The binder covers a face of an archaeal protein that is built mostly of β-strands, where aliphatic and aromatic side chains lie among lysines and other polar groups, with a few loop residues alongside. This target is a fibronectin type III domain-containing protein from Nitrosopumilus, and the binder is a nanobody (VHH).

Target sequence: MLFTLVVILNFDDVHAQPLQEVNADVIEFDGTFATVKISWNDNGASYYKVGCVSCMPNLSDTTTENLMVLANVASFADGNALLYVIAYDDADEIISAKQVMVKLK

Starting nanobody: QWQLVESGGGLVQAGGSLRLSCTASGFTSRRYLMGWYRQTAGNEREWVAFISFDGEIYYADSVKGRFTISRDNAKNTVYLQMNSLKPEDTAVYYCAAFSIRTESFSWGQGTPVTVSS

Modelled complex:
Amino acid sequence: MLFTLVVILNFDDVHAQPLQEVNADVIEFDGTFATVKISWNDNGASYYKVGCVSCMPNLSDTTTENLMVLANVASFADGNALLYVIAYDDADEIISAKQVMVKLK
Amino acid sequence: QWQLVESGGGLVQAGGSLRLSCTASGFTSRRYLMGWYRQTAGNEREWVAFISFDGEIYYADSVKGRFTISRDNAKNTVYLQMNSLKPEDTAVYYCAAFSIRTESFSWGQGTPVTVSS
């Protein structure tokens, strides 16, 4: 299996409007896990995936709406959680992605 | 499978500088979040710096203003320039790549950094 590092590519920008206005709001936090509402602009995607880089195990879910409430969000040791939104077209190709960092504590 | 190879660690006195490098070898056409973590004995790995999918750069509060992450696309290499080093920066530094397609991290073997008083 072979991997190539892909730095920010204008290819993604050529295919679709970028995700913008990605916001994360902590709804609830029990000291270890949070429920977080993530919202973003309608960029014309067929669906979105929202996930959590800081979580162990990794977690993600999909939606056709411009927001998601994601439960069981965990932070890095410093209290920051790193979340992402990926926009997909109707051929399951990634057309845009954006991250947001949110402080849980 | 990804291979991430770190280099540039070593022993340096407080106030000094080091530049860490992480070269990805192998290939895949994927989007990645890449960055650096560090770990001290008995603690969880702590994120240090990331370059995001769209090029935004994030730093942990403890290194902001002292560390700089950068990328050389032609060499498939991510750098961490560490300036004004403190004894608290002593750790094993790991390069990490998060693939949004597989939703998983690939990790390097780590490069030790020791900052002496």

All structures and binding effects described here come from computation, and none is a laboratory measurement. Residues are numbered sequentially along each chain, not by an antibody scheme. Each design makes one swap in the best design so far and is compared with it.

## Design 1: position 58

The swap p.Tyr58Leu replaces a CDR2 tyrosine that rests against the target's Met101. The design scores about level with the start, so tyrosine stays. In a shifted pose, leucine reaches the target's Gln99 as well as Met101, suggesting that an aliphatic side chain can stand in for the ring.

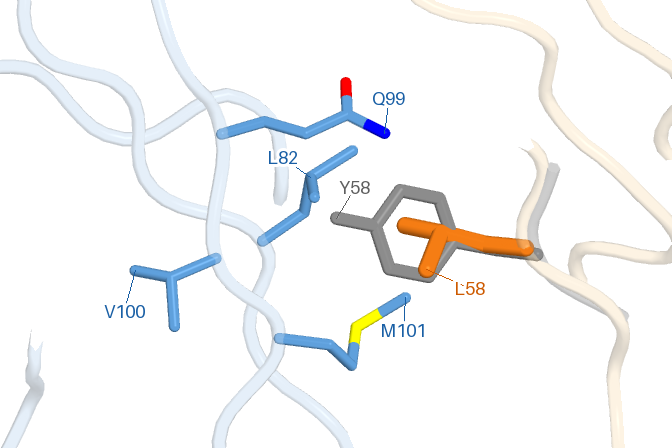
The swap p.Tyr58Leu, with the old side chain gray, the new one orange, and target residues Leu82, Gln99, Val100 and Met101 blue. These views use one predicted model apiece and draw its polar contacts as dashes; a bond that most other predictions lack is treated as absent in the text.

## Design 2: position 32

In CDR1, p.Tyr32Ile changes a residue that only grazes the target's Phe3. Predicted binding is essentially unchanged, and the swap is set aside. The pose moves and isoleucine finds no lasting partner, so the original contact probably contributes little.

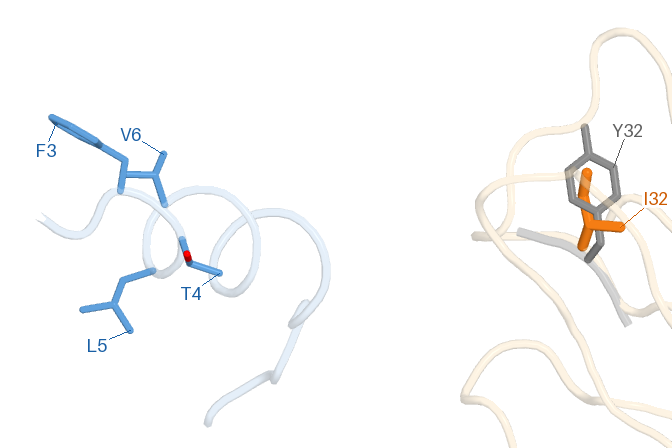
The swap p.Tyr32Ile beside target residues Phe3, Thr4, Leu5 and Val6.

## Design 3: position 52

Ser52 of CDR2 sits against the target's Gln99, and p.Ser52Gln lengthens it while keeping it polar. This design is expected to be a weaker binder and is dropped. It yields no reliable pose, so contacts cannot explain the loss, although crowding is a possibility.

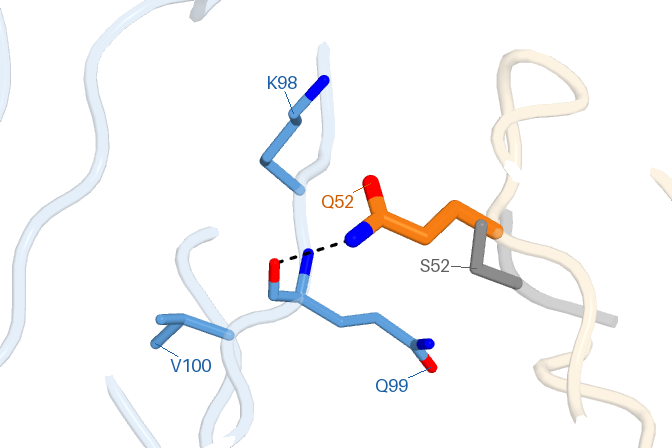
The swap p.Ser52Gln with target residues Lys98, Gln99 and Val100.

## Design 4: position 99

The swap p.Ser99Asp puts a negative charge on a CDR3 position that has no persistent contact with the target. The modelled interaction gets much stronger, and this becomes the best design so far.

Aspartate makes no steady contact either, but the pose shifts. The binder's Phe50 and Tyr58 gain contacts with target Val53 and Leu82, respectively, while its Tyr37 and Phe105 leave target Phe76 and Val53. Binder Asp61 also approaches the like-charged target Asp78. The benefit may be indirect, perhaps through the shape of CDR3, but the contacts do not settle this.

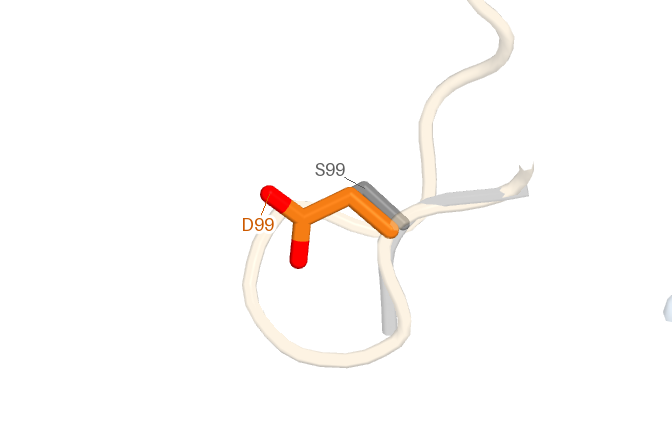
The swap p.Ser99Asp, with no target residue near enough to draw.

## Design 5: position 103

Glu103 in CDR3 forms a salt bridge with the target's Lys49 and hydrogen bonds with its Ser60 and Tyr84. With p.Glu103Val, the nanobody is predicted to bind far more weakly, so glutamate stays. Valine only brushes these residues and target Asn58. Short and nonpolar, it can replace neither the charge nor the hydrogen bonds of the carboxylate, which likely explains the loss.

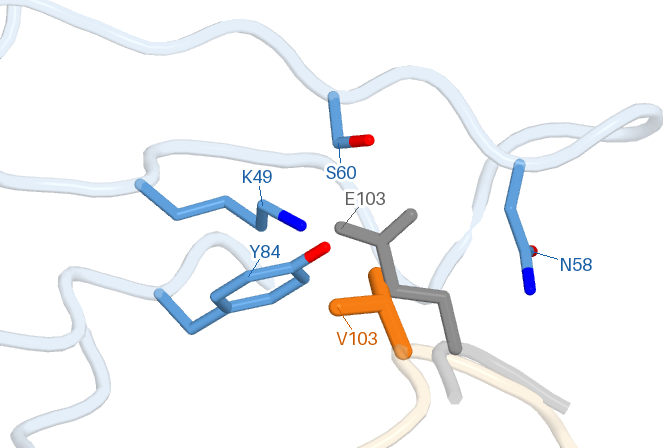
The swap p.Glu103Val among target residues Lys49, Asn58, Ser60 and Tyr84.

## Design 6: position 103

The swap p.Glu103Gly removes the same side chain, the partner of target Lys49, Ser60 and Tyr84, altogether. It scores far below the best design so far and is discarded. Glycine makes just a backbone hydrogen bond to the target's Asn58. Taken with valine, this points to the missing carboxylate, more than an awkward replacement shape, as the cause.

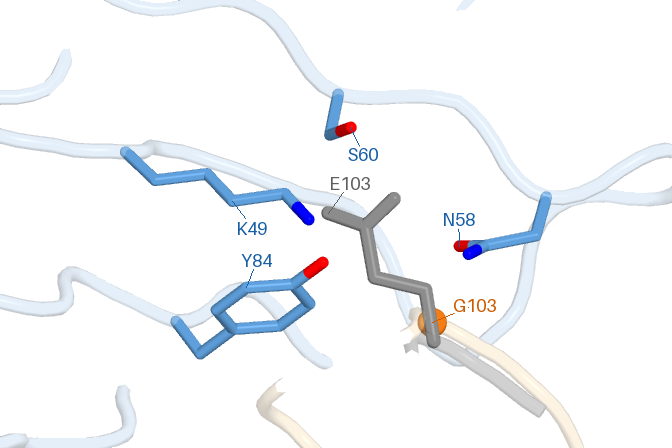
The swap p.Glu103Gly among target residues Lys49, Asn58, Ser60 and Tyr84.

## Design 7: position 31

In CDR1, p.Arg31Phe replaces an arginine that leans on the target's Ile94. The design is predicted to bind much more tightly, and the swap is carried forward with p.Ser99Asp.

Phenylalanine covers target Ile94, Ser96 and Ala97, while the binder's Asp54 and Tyr58 gain hydrogen bonds to target Gln99. A flat, nonpolar ring probably suits this uncharged patch better than a flexible, charged chain that is costly to remove from water.

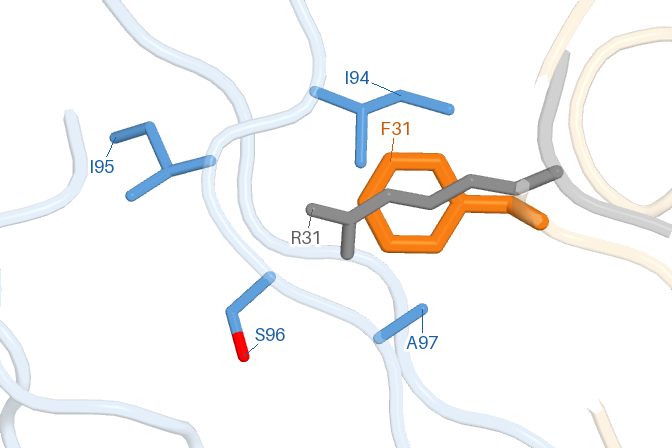
The swap p.Arg31Phe beside target residues Ile94, Ile95, Ser96 and Ala97.

## Design 8: position 30

The neighboring swap, p.Arg30Ser, shortens a CDR1 residue with no stable target partner. The modelled interaction holds steady, and arginine is retained. Serine also lacks a partner, which suggests that this side chain matters little to the interface.

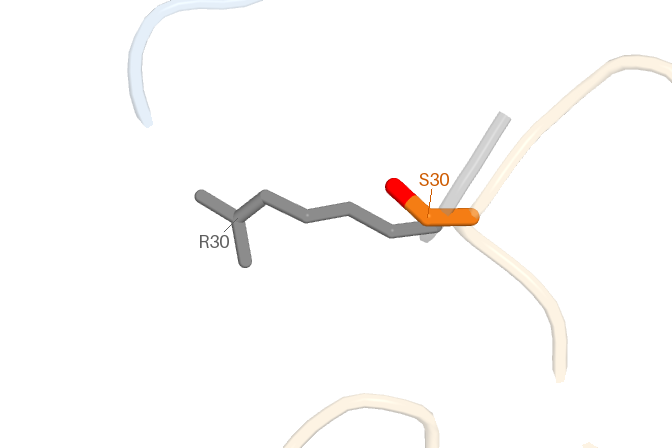
The swap p.Arg30Ser, with no target residue close enough to show.

## Design 9: position 53

Phe53 of CDR2 lies against the target's Ala97, and p.Phe53Arg trades its ring for a charged chain. Predicted binding is about the same, so the swap is not adopted. Arginine makes no lasting contact, and binder Asp54 loses its salt bridge to target Lys98. New packing of binder Leu33 against target Val53 and Gln99 may compensate.

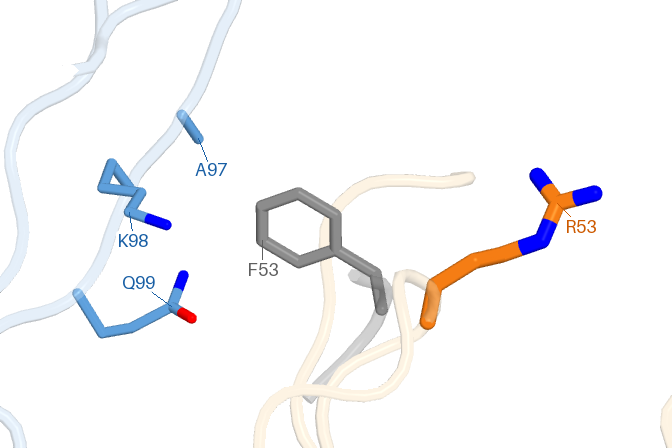
The swap p.Phe53Arg with target residues Ala97, Lys98 and Gln99.

## Design 10: position 52

The swap p.Ser52Asp alters the CDR2 serine, which now hydrogen-bonds to the target's Gln99. The modelled interaction gets much weaker, and serine stays.

Aspartate touches Gln99 without that bond, and binder Asp54 loses its links to target Lys98 and Gln99. An extra carboxylate near the binder's Asp54 and Glu56 may unsettle an already acidic loop. As with glutamine, added bulk could also play a part.

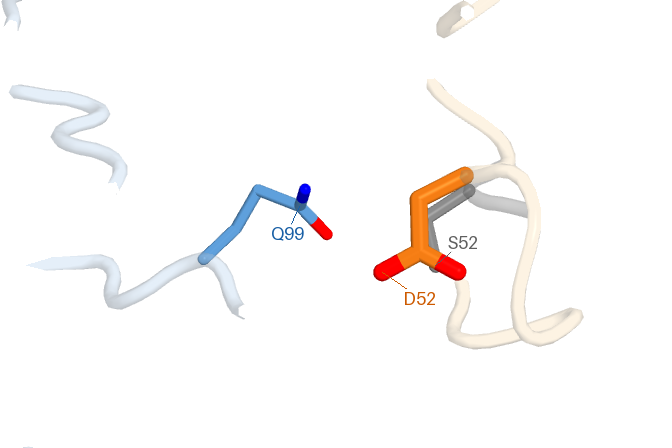
The swap p.Ser52Asp next to target Gln99.

## Design 11: position 31

With p.Phe31Asp, a short acid replaces the CDR1 ring that spans target Ile94, Ser96 and Ala97. The result is expected to be a far weaker binder, so phenylalanine remains. Aspartate only skims Ile94. Both charged residues tried here fare much worse than phenylalanine, consistent with a patch that rewards nonpolar cover.

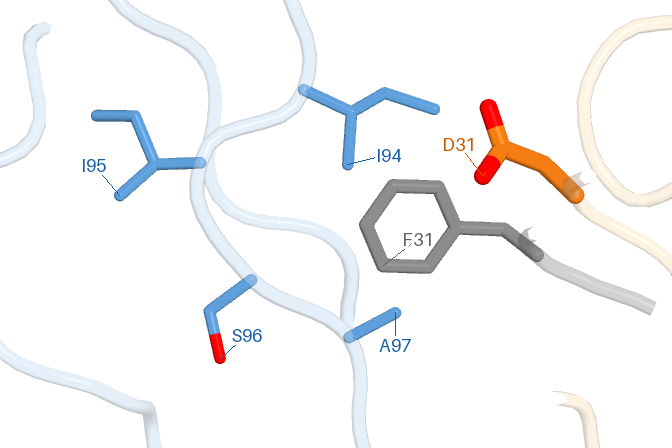
The swap p.Phe31Asp beside target residues Ile94, Ile95, Ser96 and Ala97.

## Design 12: position 100

Ile100 of CDR3 contacts the target's Tyr84 and Ile86, and p.Ile100Leu moves its branch one carbon outward. The nanobody is predicted to bind more tightly and becomes the best design so far.

Leucine keeps the same partners. Elsewhere, binder Leu33 gains contact with target Val53 and Gln99, while binder Asp54 and Tyr58 lose their hydrogen bonds to that glutamine. Leucine may simply fit better, though these mixed changes give no clear explanation.

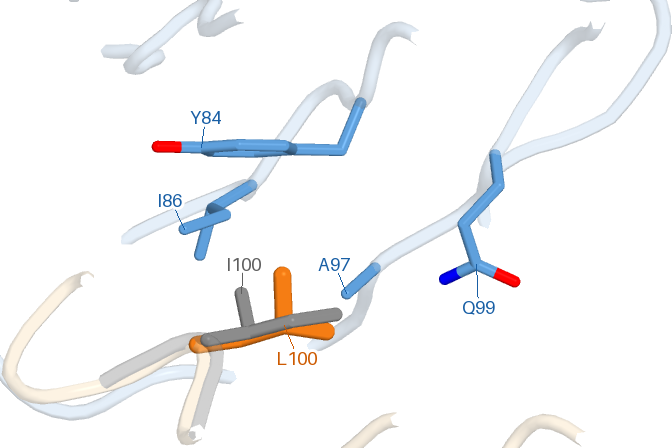
The swap p.Ile100Leu with target residues Tyr84, Ile86, Ala97 and Gln99.

## Design 13: position 53

The swap p.Phe53Trp enlarges the CDR2 ring that rests on the target's Ala97. It scores on a par with the best design so far and is not kept. Tryptophan extends across target Ala97, Lys98 and Gln99. Since arginine was also neutral, the extent of contact here seems to count for little.

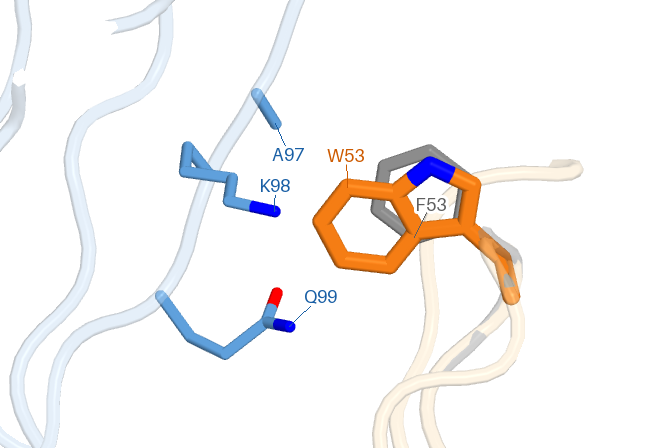
The swap p.Phe53Trp with target residues Ala97, Lys98 and Gln99.

## Design 14: position 52

In p.Ser52Thr, a methyl group is added to the CDR2 serine that hydrogen-bonds to target Gln99. Expected binding hardly moves, and serine is retained. Threonine touches Gln99 without the hydrogen bond. Set beside glutamine and aspartate, this suggests that being small and neutral matters more than the bond itself.

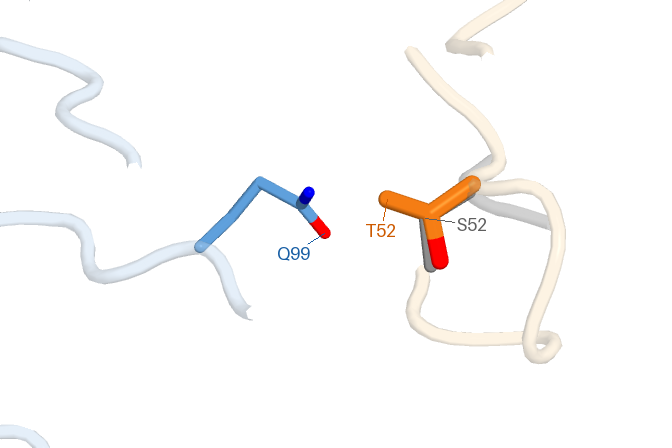
The swap p.Ser52Thr next to target Gln99.

## Design 15: position 33

Leu33 in CDR1 meets the target's Val53 and Gln99, and p.Leu33Ile substitutes its isomer. The modelled interaction is about as strong as before, so leucine stays. Isoleucine only lightly touches those residues and target Leu82. Restored hydrogen bonds from binder Asp54 and Tyr58 to target Gln99 may offset the looser packing.

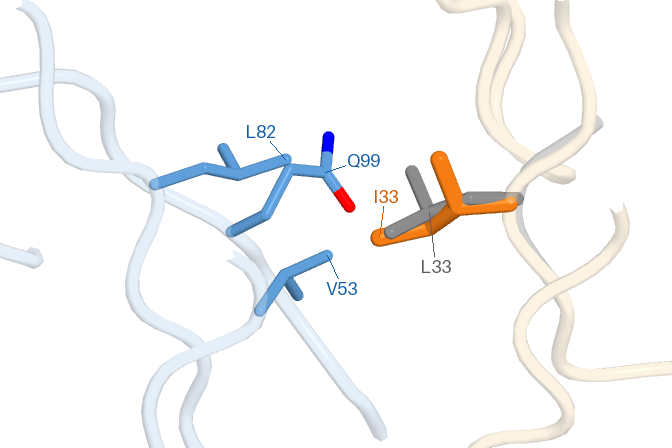
The swap p.Leu33Ile near target residues Val53, Leu82 and Gln99.

## Design 16: position 50

The swap p.Phe50Val shrinks a CDR2 residue that nestles against target Val53, Phe76 and Leu82. This design is predicted to bind more weakly and is dropped. Valine keeps only a faint contact with Leu82. Although hydrophobic, it is probably too short to bridge this nonpolar cluster.

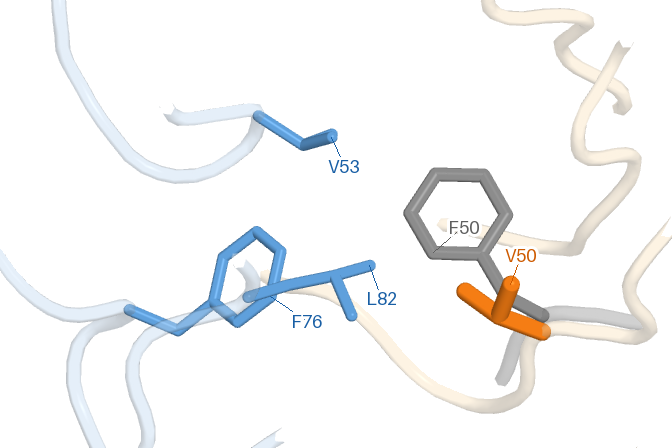
The swap p.Phe50Val near target residues Val53, Phe76 and Leu82.

## Design 17: position 59

Tyr59 of CDR2 has a glancing contact with the target's Asp78, and p.Tyr59Phe removes its hydroxyl. Predicted binding stays about level, and the swap is not adopted. Phenylalanine touches Asp78 just as lightly, so the hydroxyl appears dispensable.

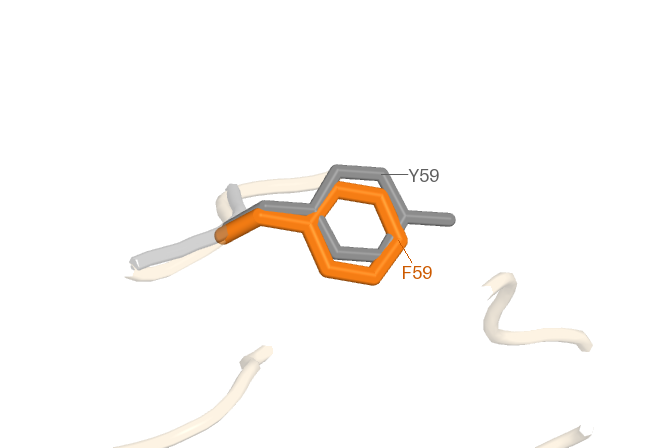
The swap p.Tyr59Phe, with no target residue within drawing range.

## What the target favors

The best design overall is design 12, which combines p.Arg31Phe, p.Ser99Asp and p.Ile100Leu. It is expected to be a much stronger binder than the start, and its interface is predicted with confidence.

Final nanobody: QWQLVESGGGLVQAGGSLRLSCTASGFTSRFYLMGWYRQTAGNEREWVAFISFDGEIYYADSVKGRFTISRDNAKNTVYLQMNSLKPEDTAVYYCAAFDLRTESFSWGQGTPVTVSS

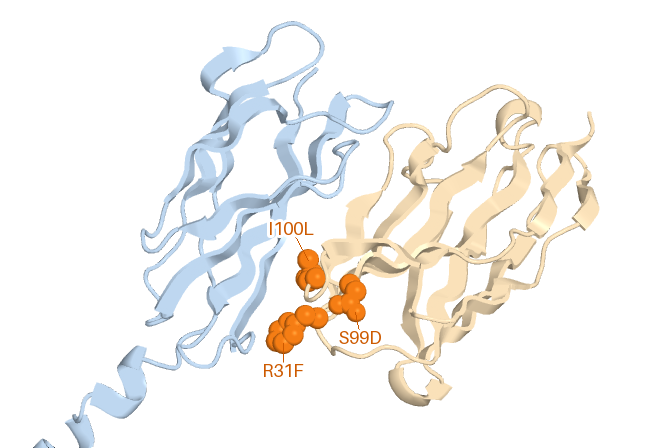
The whole final complex, with the target pale blue, the binder pale orange, and side chains that differ from the start as orange spheres.

The predictions favor nonpolar cover at three binder positions: an aromatic ring at 31 over target Ile94 and Ser96, a large ring at 50 across target Val53, Phe76 and Leu82, and leucine at 100 against target Tyr84 and Ile86. They also favor glutamate at 103, facing target Lys49 and Ser60, a small neutral residue at 52 beside target Gln99, and aspartate at 99, which seems to act indirectly.

The binder's Trp47 and Phe98 add packing, and its Asp54 and Glu56 pair with target Lys98, though no swap tests these. Binder positions 30, 32, 33, 53, 58 and 59 tolerate the replacements tried. The predictions argue against a charge at 31, a small side chain at 50, a longer or acidic one at 52, and loss of the carboxylate at 103.